Designing a minibinder against a Schizosaccharomyces pyridoxamine 5'-phosphate oxidase homolog

The target was the pyridoxamine 5'-phosphate oxidase C1952.08c homolog from Schizosaccharomyces. Its site combined a leucine-rich helix, a patch of strands bearing aromatic and aliphatic side chains, and the loops and helices around them.

Target sequence: MASKVDSSHEFPSQIKRCLSSSKYIQLATCFHDQPHSSLMTFTYLPAGSAAPYEVEDCIILSTGENSKKYFNISSNPRVSLLVHDWTTNRQETDPDASSLYTLLYKMNQAQFSNTSVTLNGLATVLPKNSKEEEFFREKHLNTNDKGNTKQYVEGEDMRIIKIKLESARICDQRLNNVQKWNARGDETPF

The starting binder, a helical protein of 85 residues: SDLLFRMLRQALARVLHHPAMFHDFVRRVRRHLREETGFSGEELRQIESILREAEREHQRYEDYMQDIADLNDGNYERFLRRRLQ

Predicted complex (target, then binder):
């Protein structure tokens, strides 16, 4: 028996929190060793929330058919994503906020550190007008229902991109530590 | 008091560009305003004024970030083209 029963290796909660608390993600795509990066809005869908089309955690983006991202992904599905989250010192969870003064004092004393998550995955441009595209477009709209975003997601030539996640590297400055995750559960050389 | 208001502004500034923390912090401040009985009417108005100013600044940050994301996608150019027709 492997020493670990959960060989599926659940997607780490720290990554889930970072993705759930962020609105923007930095996307890297590539064509013929020519990298491109850009800031994107995104929707994170936890495992099980996108059945029947996706059972694992995934990230949804939208982009125009004339974008560099669309061109790159259409020829090379390998992508990288970077997301940041600021965290407070967790040791302060109990000074209750019994008063406004205490809340403000604690907030001004809190040590913030960055959690940085690099994700690697495979991007698929969903077939135009398919049921899967309609499903994920609706999910993306519901998460990003600000008026301007709605316009851009619903555009006739706006395409939906689903990113399946393969691995991640987590750096948390407070812990001075680097953690890795792999969807297969294997330890990789990277 | 001036100290309380300065502490509030300082705390808001620390989370201004972190959406989840900003919204959570503002919600917690407003909860305290509802639950504590020691604030004068003037203090309540001032605290709320400070919160609303911070919310406007936060909204400007979010609008800026959304504009950058749309521009990088080309979505903004499509939006402008439609409006010109």
């Amino acid at each position: 028996m492997a020493s670990k029963v959960d060989s599926s290796h659940e997607f780490p909660s720290q990554i889930k929190r970072c993705l759930s608390s962020s609105k923007y993600i930095q996307l890297a795509t590539c064509f013929h060793d020519q990298p491109h990066s850009s800031l994107m809005t995104f929707t994170y869908l936890p495992a099980g929330s996108a059945a029947p089309y996706e059972v694992e955690d995934c990230i949804i983006l939208s982009t125009g058919e004339n974008s560099k991202k669309y061109f790159n992904i259409s020829s090379n599905p390998r992508v990288s994503l970077l997301v940041h989250d600021w965290t407070t010192n967790r040791q302060e969870t109990d000074p209750d906020a019994s008063s406004l003064y205490t809340l403000l004092y604690k907030m001004n004393q809190a040590q913030f550190s960055n959690t940085s998550v690099t994700l690697n995955g495979l991007a698929t441009v969903l077939p135009k007008n398919s049921k899967e595209e309609e499903f994920f477009r609706e999910k993306h709209l519901n998460t990003n229902d600000k008026g301007n975003t709605k316009q851009y997601v619903e555009g006739e030539d706006m395409r939906i991109i689903k990113i399946k996640l393969e691995s991640a590297r987590i750096c948390d400055q407070r812990l001075n530590n680097v953690q890795k995750w792999n969807a297969r559960g294997d330890e990789t050389p990277f | 008091s001036d100290l309380l208001f300065r502490m509030l502004r300082q705390a808001l500034a620390r989370v201004l560009h972190h959406p989840a923390m900003f919204h959570d912090f503002v919600r917690r401040v407003r909860r305290h305003l509802r639950e504590e009985t020691g604030f004068s009417g003037e203090e309540l108005r001032q605290i709320e004024s400070i919160l609303r100013e911070a919310e406007r600044e936060h909204q400007r940050y979010e609008d800026y970030m959304q504009d950058i994301a749309d521009l990088n996608d080309g979505n903004y150019e499509r939006f402008l083209r439609r409006r010109l027709q």

All structures and effects on binding here were computed from a model of the interface, and none was measured.

At the start, the binder's first two helices laid Leu4, Met7, Leu8, Ala11, Phe25 and Val29 against the target helix spanning Leu100 to Asn108. Its third helix crossed the strands, with Met65, Ile68 and Ala69 over target Tyr24, Leu39 and Met40. Each design was made by mutating the current lead, meaning the best binder so far.

The first design, N75G, removed a loop side chain that rested on target Tyr152 and Met158. Predicted binding was essentially unchanged, so the starting design stayed the current lead. Glycine only grazed those residues, suggesting that the asparagine's packing had contributed little.

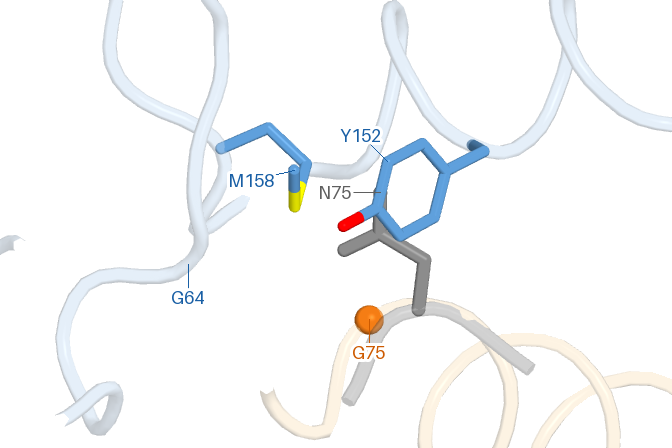
N75G near target Tyr152 and Met158, with the old side chain in gray, the new one in orange and target residues in blue. The close-ups each come from a single predicted structure, whose polar contacts are dashed; the text goes by what most predictions agree on, which may be fewer bonds.

In Q10N/R28S/N75Q/R78S, the first three positions had touched target Asn108, Leu103, and Tyr152 with Met158, respectively, while Arg78 had no stable partner. The calculation showed no preference, and the mutations were dropped. Binder Asn10 hydrogen-bonded to target Asn108 and Ser28 to the backbone of target Pro95, while Gln75 lost contact. New polar bonds may have offset lost packing.

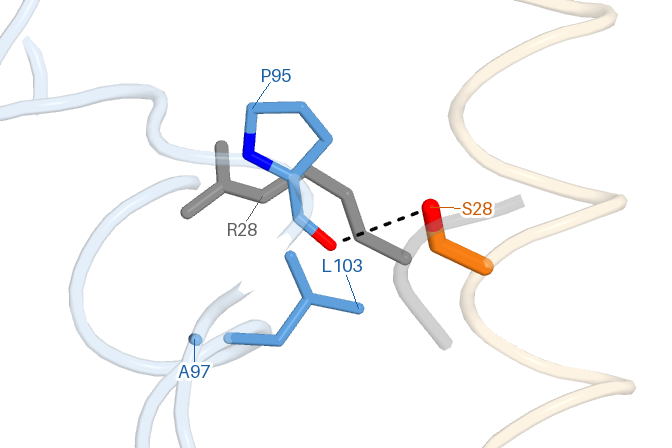
R28S with target Pro95, Ala97 and Leu103.

R14D replaced an arginine that hydrogen-bonded to the backbone of target Met107, Asn108 and Ala110 and lay against Asn108 and Phe112. Predicted binding was weaker. Of those contacts, aspartate kept only Phe112. The end of a helix exposes carbonyl oxygens, which probably suited a long, positive hydrogen-bond donor better than a short, negative acceptor.

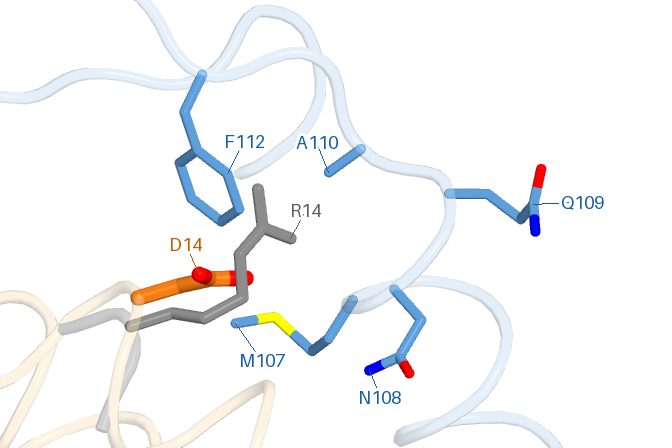
R14D with target Met107, Asn108, Ala110 and Phe112.

V15T put a hydroxyl on a side chain that leaned on target Phe112. This made no real difference to predicted binding and was not kept. Threonine only brushed target Met107 and Phe112, but binder His18 now met Phe112, perhaps compensating.

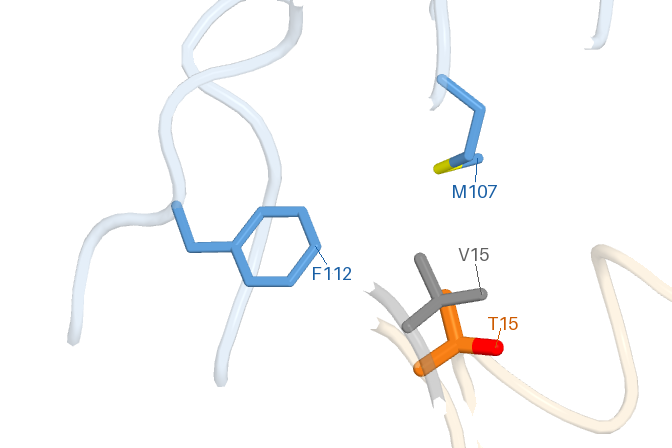
V15T beside target Met107 and Phe112.

Y76Q changed a fourth-helix tyrosine that had no lasting contact with the target. The design was neither favored nor disfavored by the calculation, and the current lead stood. Glutamine found no partner either, as would fit a position outside the interface.

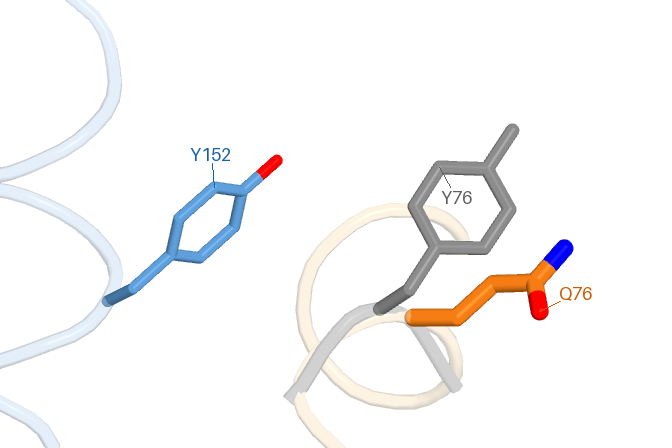
Y76Q with target Tyr152.

Next came A11H/M21F/E36Y/R82N. Binder Ala11 had touched target Met107 and Asn108, Met21 had met target Trp86 and Phe112, and Glu36 had lain on target Ser99 and Leu100, bonding to the latter's backbone. Arg82 had been free. The calculation disfavored the set. Binder His11 and Phe21 gained contacts, but Tyr36 left the target and Phe25 lost target Leu103. The missing glutamate bond or crowding at position 11 could have been responsible, though neither was tested alone.

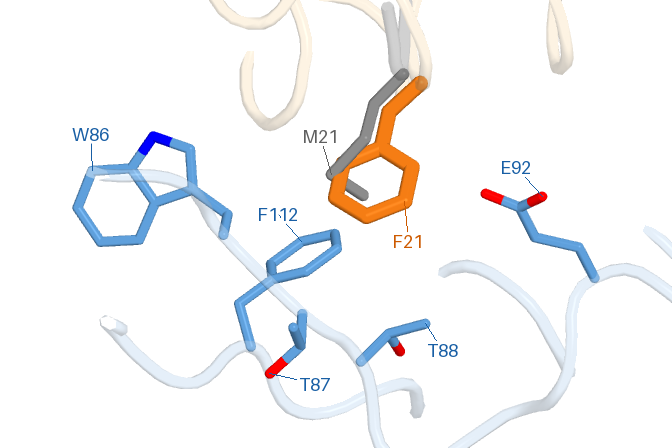
M21F with target Trp86, Thr87 and Phe112.

R82K exchanged one positive side chain for another at a position without a steady partner. Predicted binding held level, and arginine was retained. Lysine also stayed clear of the target, so there was probably little to gain or lose.

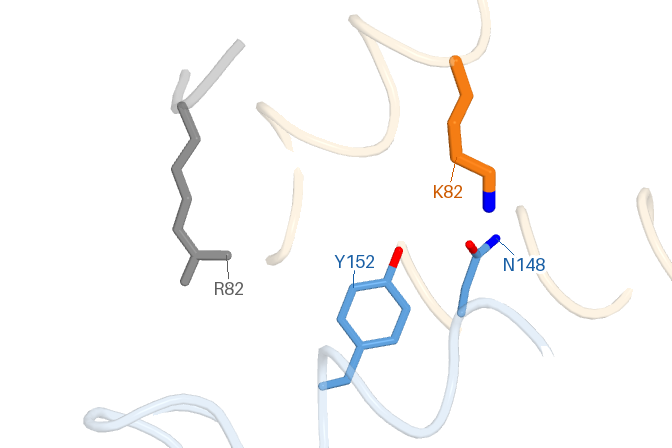
R82K with target Asn148 and Tyr152, the old binder laid onto the new pose.

N72S shortened a third-helix residue that touched target Ser38 and bonded through its own backbone to target Lys69. Predicted binding was stronger, and this design became the current lead. Serine fitted against target Ser38 and Leu39 and hydrogen-bonded to the Leu39 backbone, while binder Ala69 also reached Leu39. The smaller side chain probably let the helix settle against the strand.

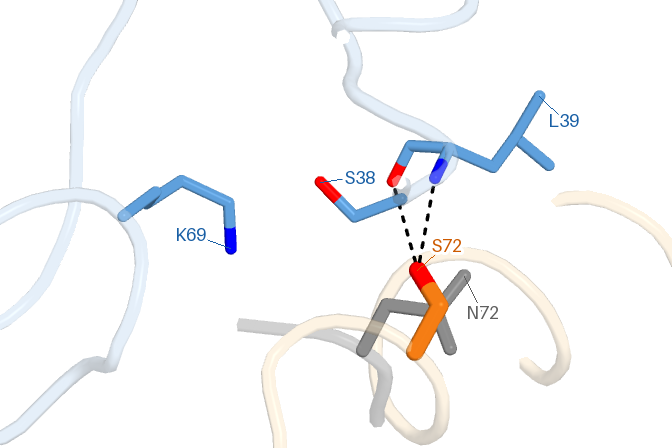
N72S with target Ser38, Leu39 and Lys69.

A11Q/H32L/E36H/R78L was built on that design. Binder Ala11 had contacted target Met107 and Asn108, and His32 and Glu36 the target stretch from Ala97 to Leu100. In the current lead, binder Arg78 lay on target Tyr152 and formed a salt bridge with Asp157. Predicted binding was about equal, so nothing was carried forward. All the replacements found target partners: Gln11 added Leu104, Leu32 met Ser99 and Leu103, His36 bonded to the Ser98 backbone, and Leu78 touched Gln151 and Tyr152. These may have balanced the lost bonds.

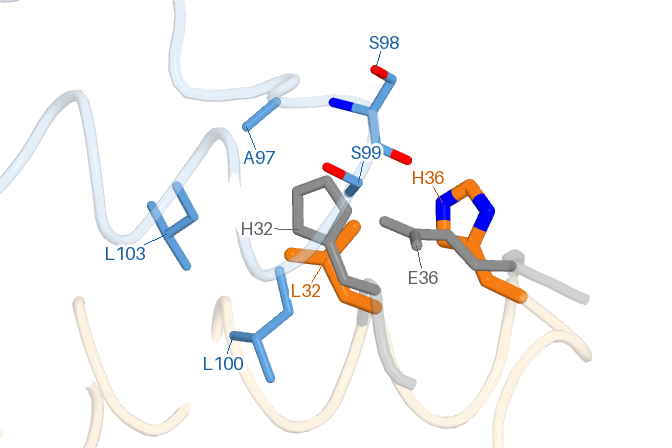
H32L and E36H with target Ala97, Ser98, Ser99, Leu100 and Leu103.

A69I enlarged an alanine that sat on target Tyr24 and Leu39. The calculation favored it, and it joined N72S in the current lead. Isoleucine kept both partners and extended to target Met40, probably covering this hydrophobic patch more fully than a methyl group could.

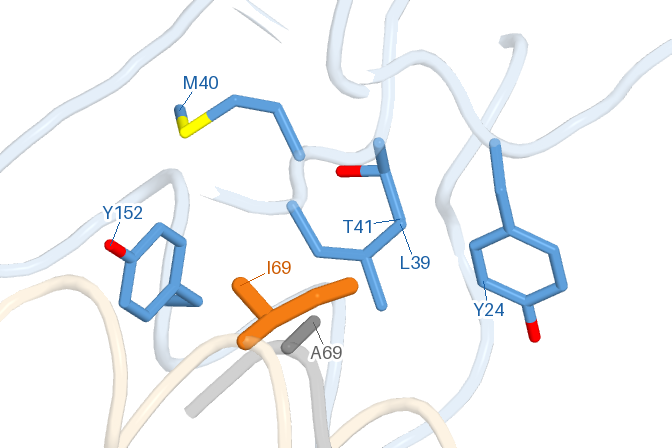
A69I with target Tyr24, Leu39 and Met40.

A11V/E62Y/D70S/R78I altered the alanine beside target Met107 along with three charged residues. Binder Glu62 had paired with target Lys23, Asp70 and Arg78 had touched target Tyr152, and Arg78 had also bonded to target Gln151 and Asp157. Predicted binding was far weaker. Every new side chain still touched the target, but both salt bridges vanished, as did the bond from binder His18 to target Asp85. Accumulated polar losses were a plausible cause, though Arg78 had been replaced without net cost in an earlier combination.

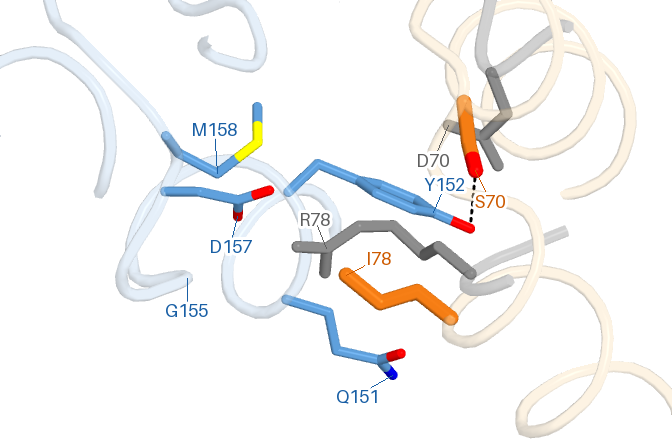
R78I and D70S with target Gln151, Tyr152 and Asp157.

A20L lengthened a second-helix residue that only skimmed target Ser21. Predicted binding scarcely moved, leaving the current lead in place. Leucine made firmer contact with Ser21, while binder Asp70 lost target Tyr152. A small polar partner may have offered leucine little to bury.

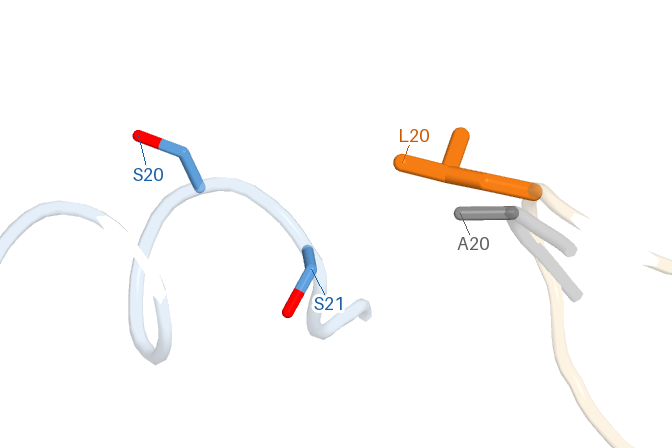
A20L beside target Ser20 and Ser21.

In M7Y/A11F/D63N/I69V, binder Met7 had lain across target Tyr101, Leu104 and Tyr105, Ala11 beside target Met107, and Ile69 on the strand patch, while Asp63 had no partner. This design was disfavored by the calculation. Binder Tyr7 lost both target tyrosines, Phe11 reached target Phe112, and Phe25 came off target Leu103, whereas Val69 kept isoleucine's partners. The aromatic rings may have disturbed the fit between helices, but no mutation could be blamed individually.

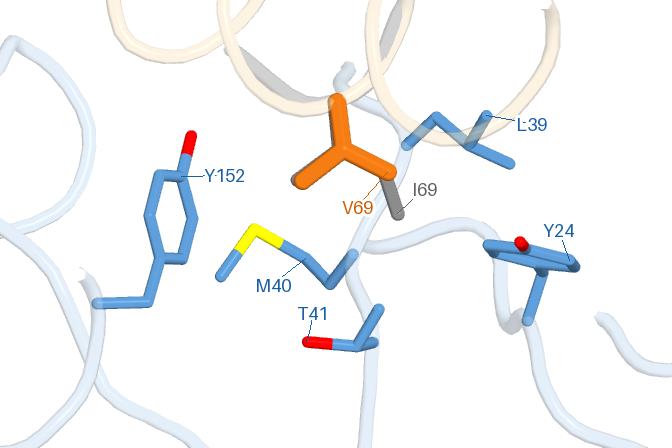
I69V with target Tyr24, Leu39 and Met40.

Q66M replaced a glutamine that hydrogen-bonded to target Thr149. The calculation rated it on a par with the current lead, and it was set aside. Methionine rested against Thr149 instead, apparently trading a polar bond for packing of similar worth.

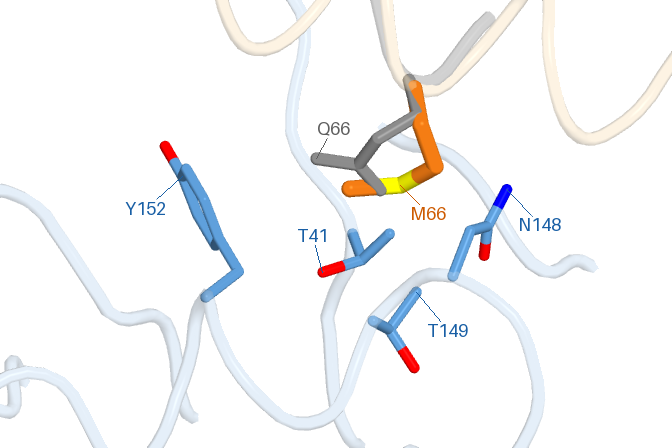
Q66M with target Thr41, Asn148, Thr149 and Tyr152.

L33Y introduced a ring where leucine had made only glancing contact with target Leu100. Predicted binding stayed much the same, and leucine remained. Tyrosine engaged Leu100 no better, suggesting a position too peripheral for extra bulk to matter.

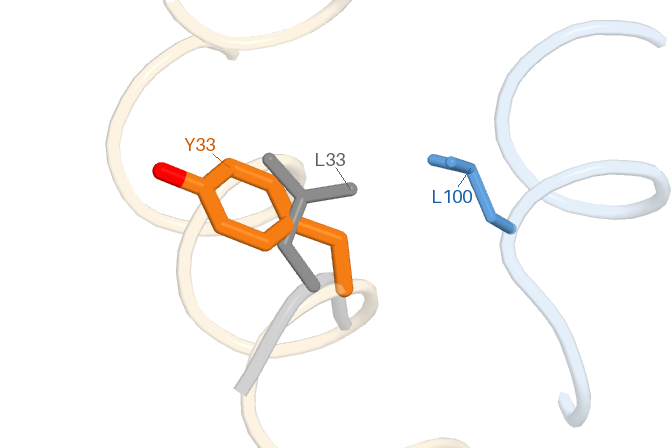
L33Y with target Leu100.

A20L/H23Q/Q46E/S49A combined two residues in faint contact, Ala20 with target Ser21 and His23 with target Lys146, and two without target partners. Predicted binding was stronger, and all four mutations entered the current lead. Only Leu20 touched the target steadily, at Ser21. Elsewhere, the backbone of binder Arg14 bonded to target Trp86, and Met21 reached target Arg90. Since A20L alone had been neutral, the gain presumably needed at least one of the others, but the contacts did not explain how.

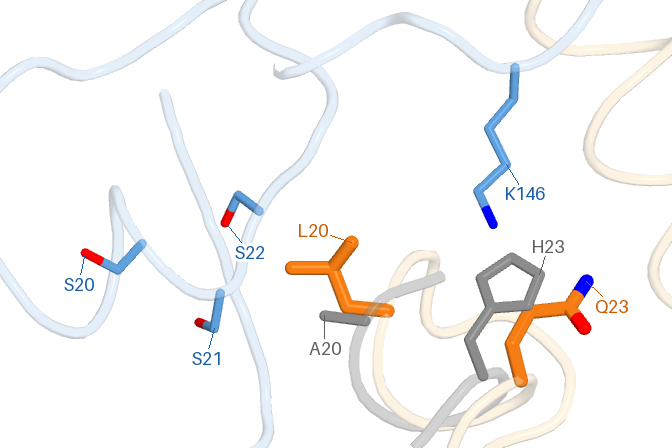
A20L and H23Q with target Ser20, Ser21, Ser22 and Lys146.

Q66M was then made in this current lead, where the glutamine lay against target Asn148. Here predicted binding was weaker. Methionine spread over target Thr41, Asn148, Thr149 and Tyr152, yet binder Arg14 lost its bond to target Trp86, Val15 left target Phe112, and His18 lost its bond to target Ser21. Local gains may have come at the expense of the fit elsewhere, a cost that seemed to depend on the surrounding sequence, since the same mutation had been neutral before.

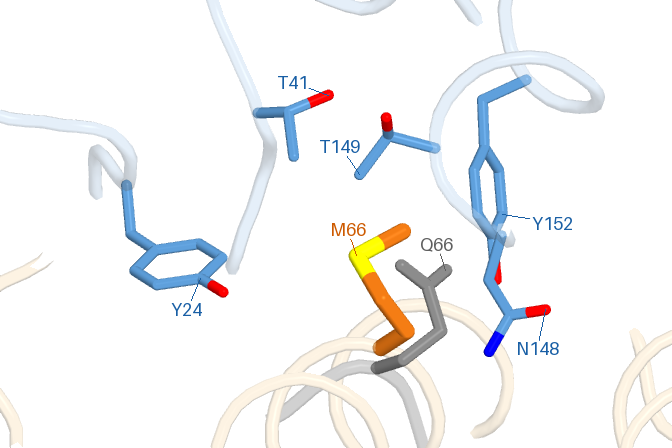
Q66M with target Tyr24, Thr41, Asn148, Thr149 and Tyr152.

The best design overall carried A20L/H23Q/Q46E/S49A/A69I/N72S, and its predicted binding was far stronger than that of the start, with a confidently modelled interface.

Its sequence: SDLLFRMLRQALARVLHHPLMFQDFVRRVRRHLREETGFSGEELREIEAILREAEREHQRYEDYMQDIIDLSDGNYERFLRRRLQ

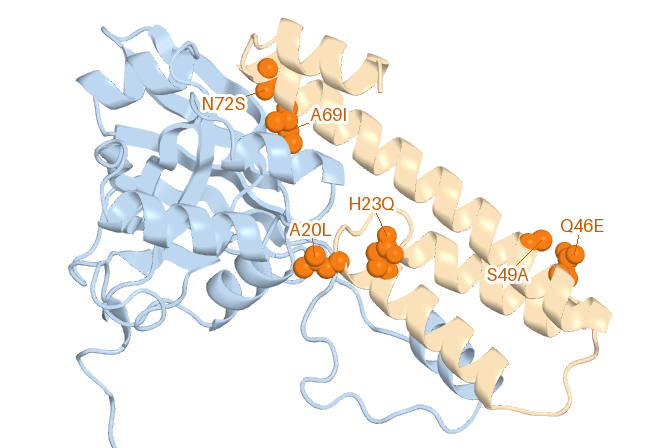
The final complex, with the target in pale blue, the binder in pale orange and side chains that differ from the start as orange spheres.

The predictions favored a binder that covered two hydrophobic surfaces. Binder Leu4, Met7, Leu8, Ala11, Phe25 and Val29 lined the target helix, although none was mutated alone. Binder Met65, Ile68 and Ile69 covered target Tyr24, Leu39 and Met40. The clearest preferences lay on these strands: a larger aliphatic side chain, isoleucine, over alanine at position 69, and a small serine at 72 able to bond to the strand backbone. At position 14, the calculation favored keeping arginine against the end of the target helix. Leu20, Gln23, Glu46 and Ala49 were favored as a group, while the single mutations at binder positions 15, 33, 75, 76 and 82 mattered little.

The predictions argued against aspartate at binder position 14 and, in the final sequence, methionine at 66. More tentatively, because the evidence came from combinations, they disfavored rings at positions 7 and 11 and giving up the salt bridges to target Lys23 and Asp157 together. Extra contacts at one position were not enough to make a design favored; the fit of the whole interface seemed to count for more.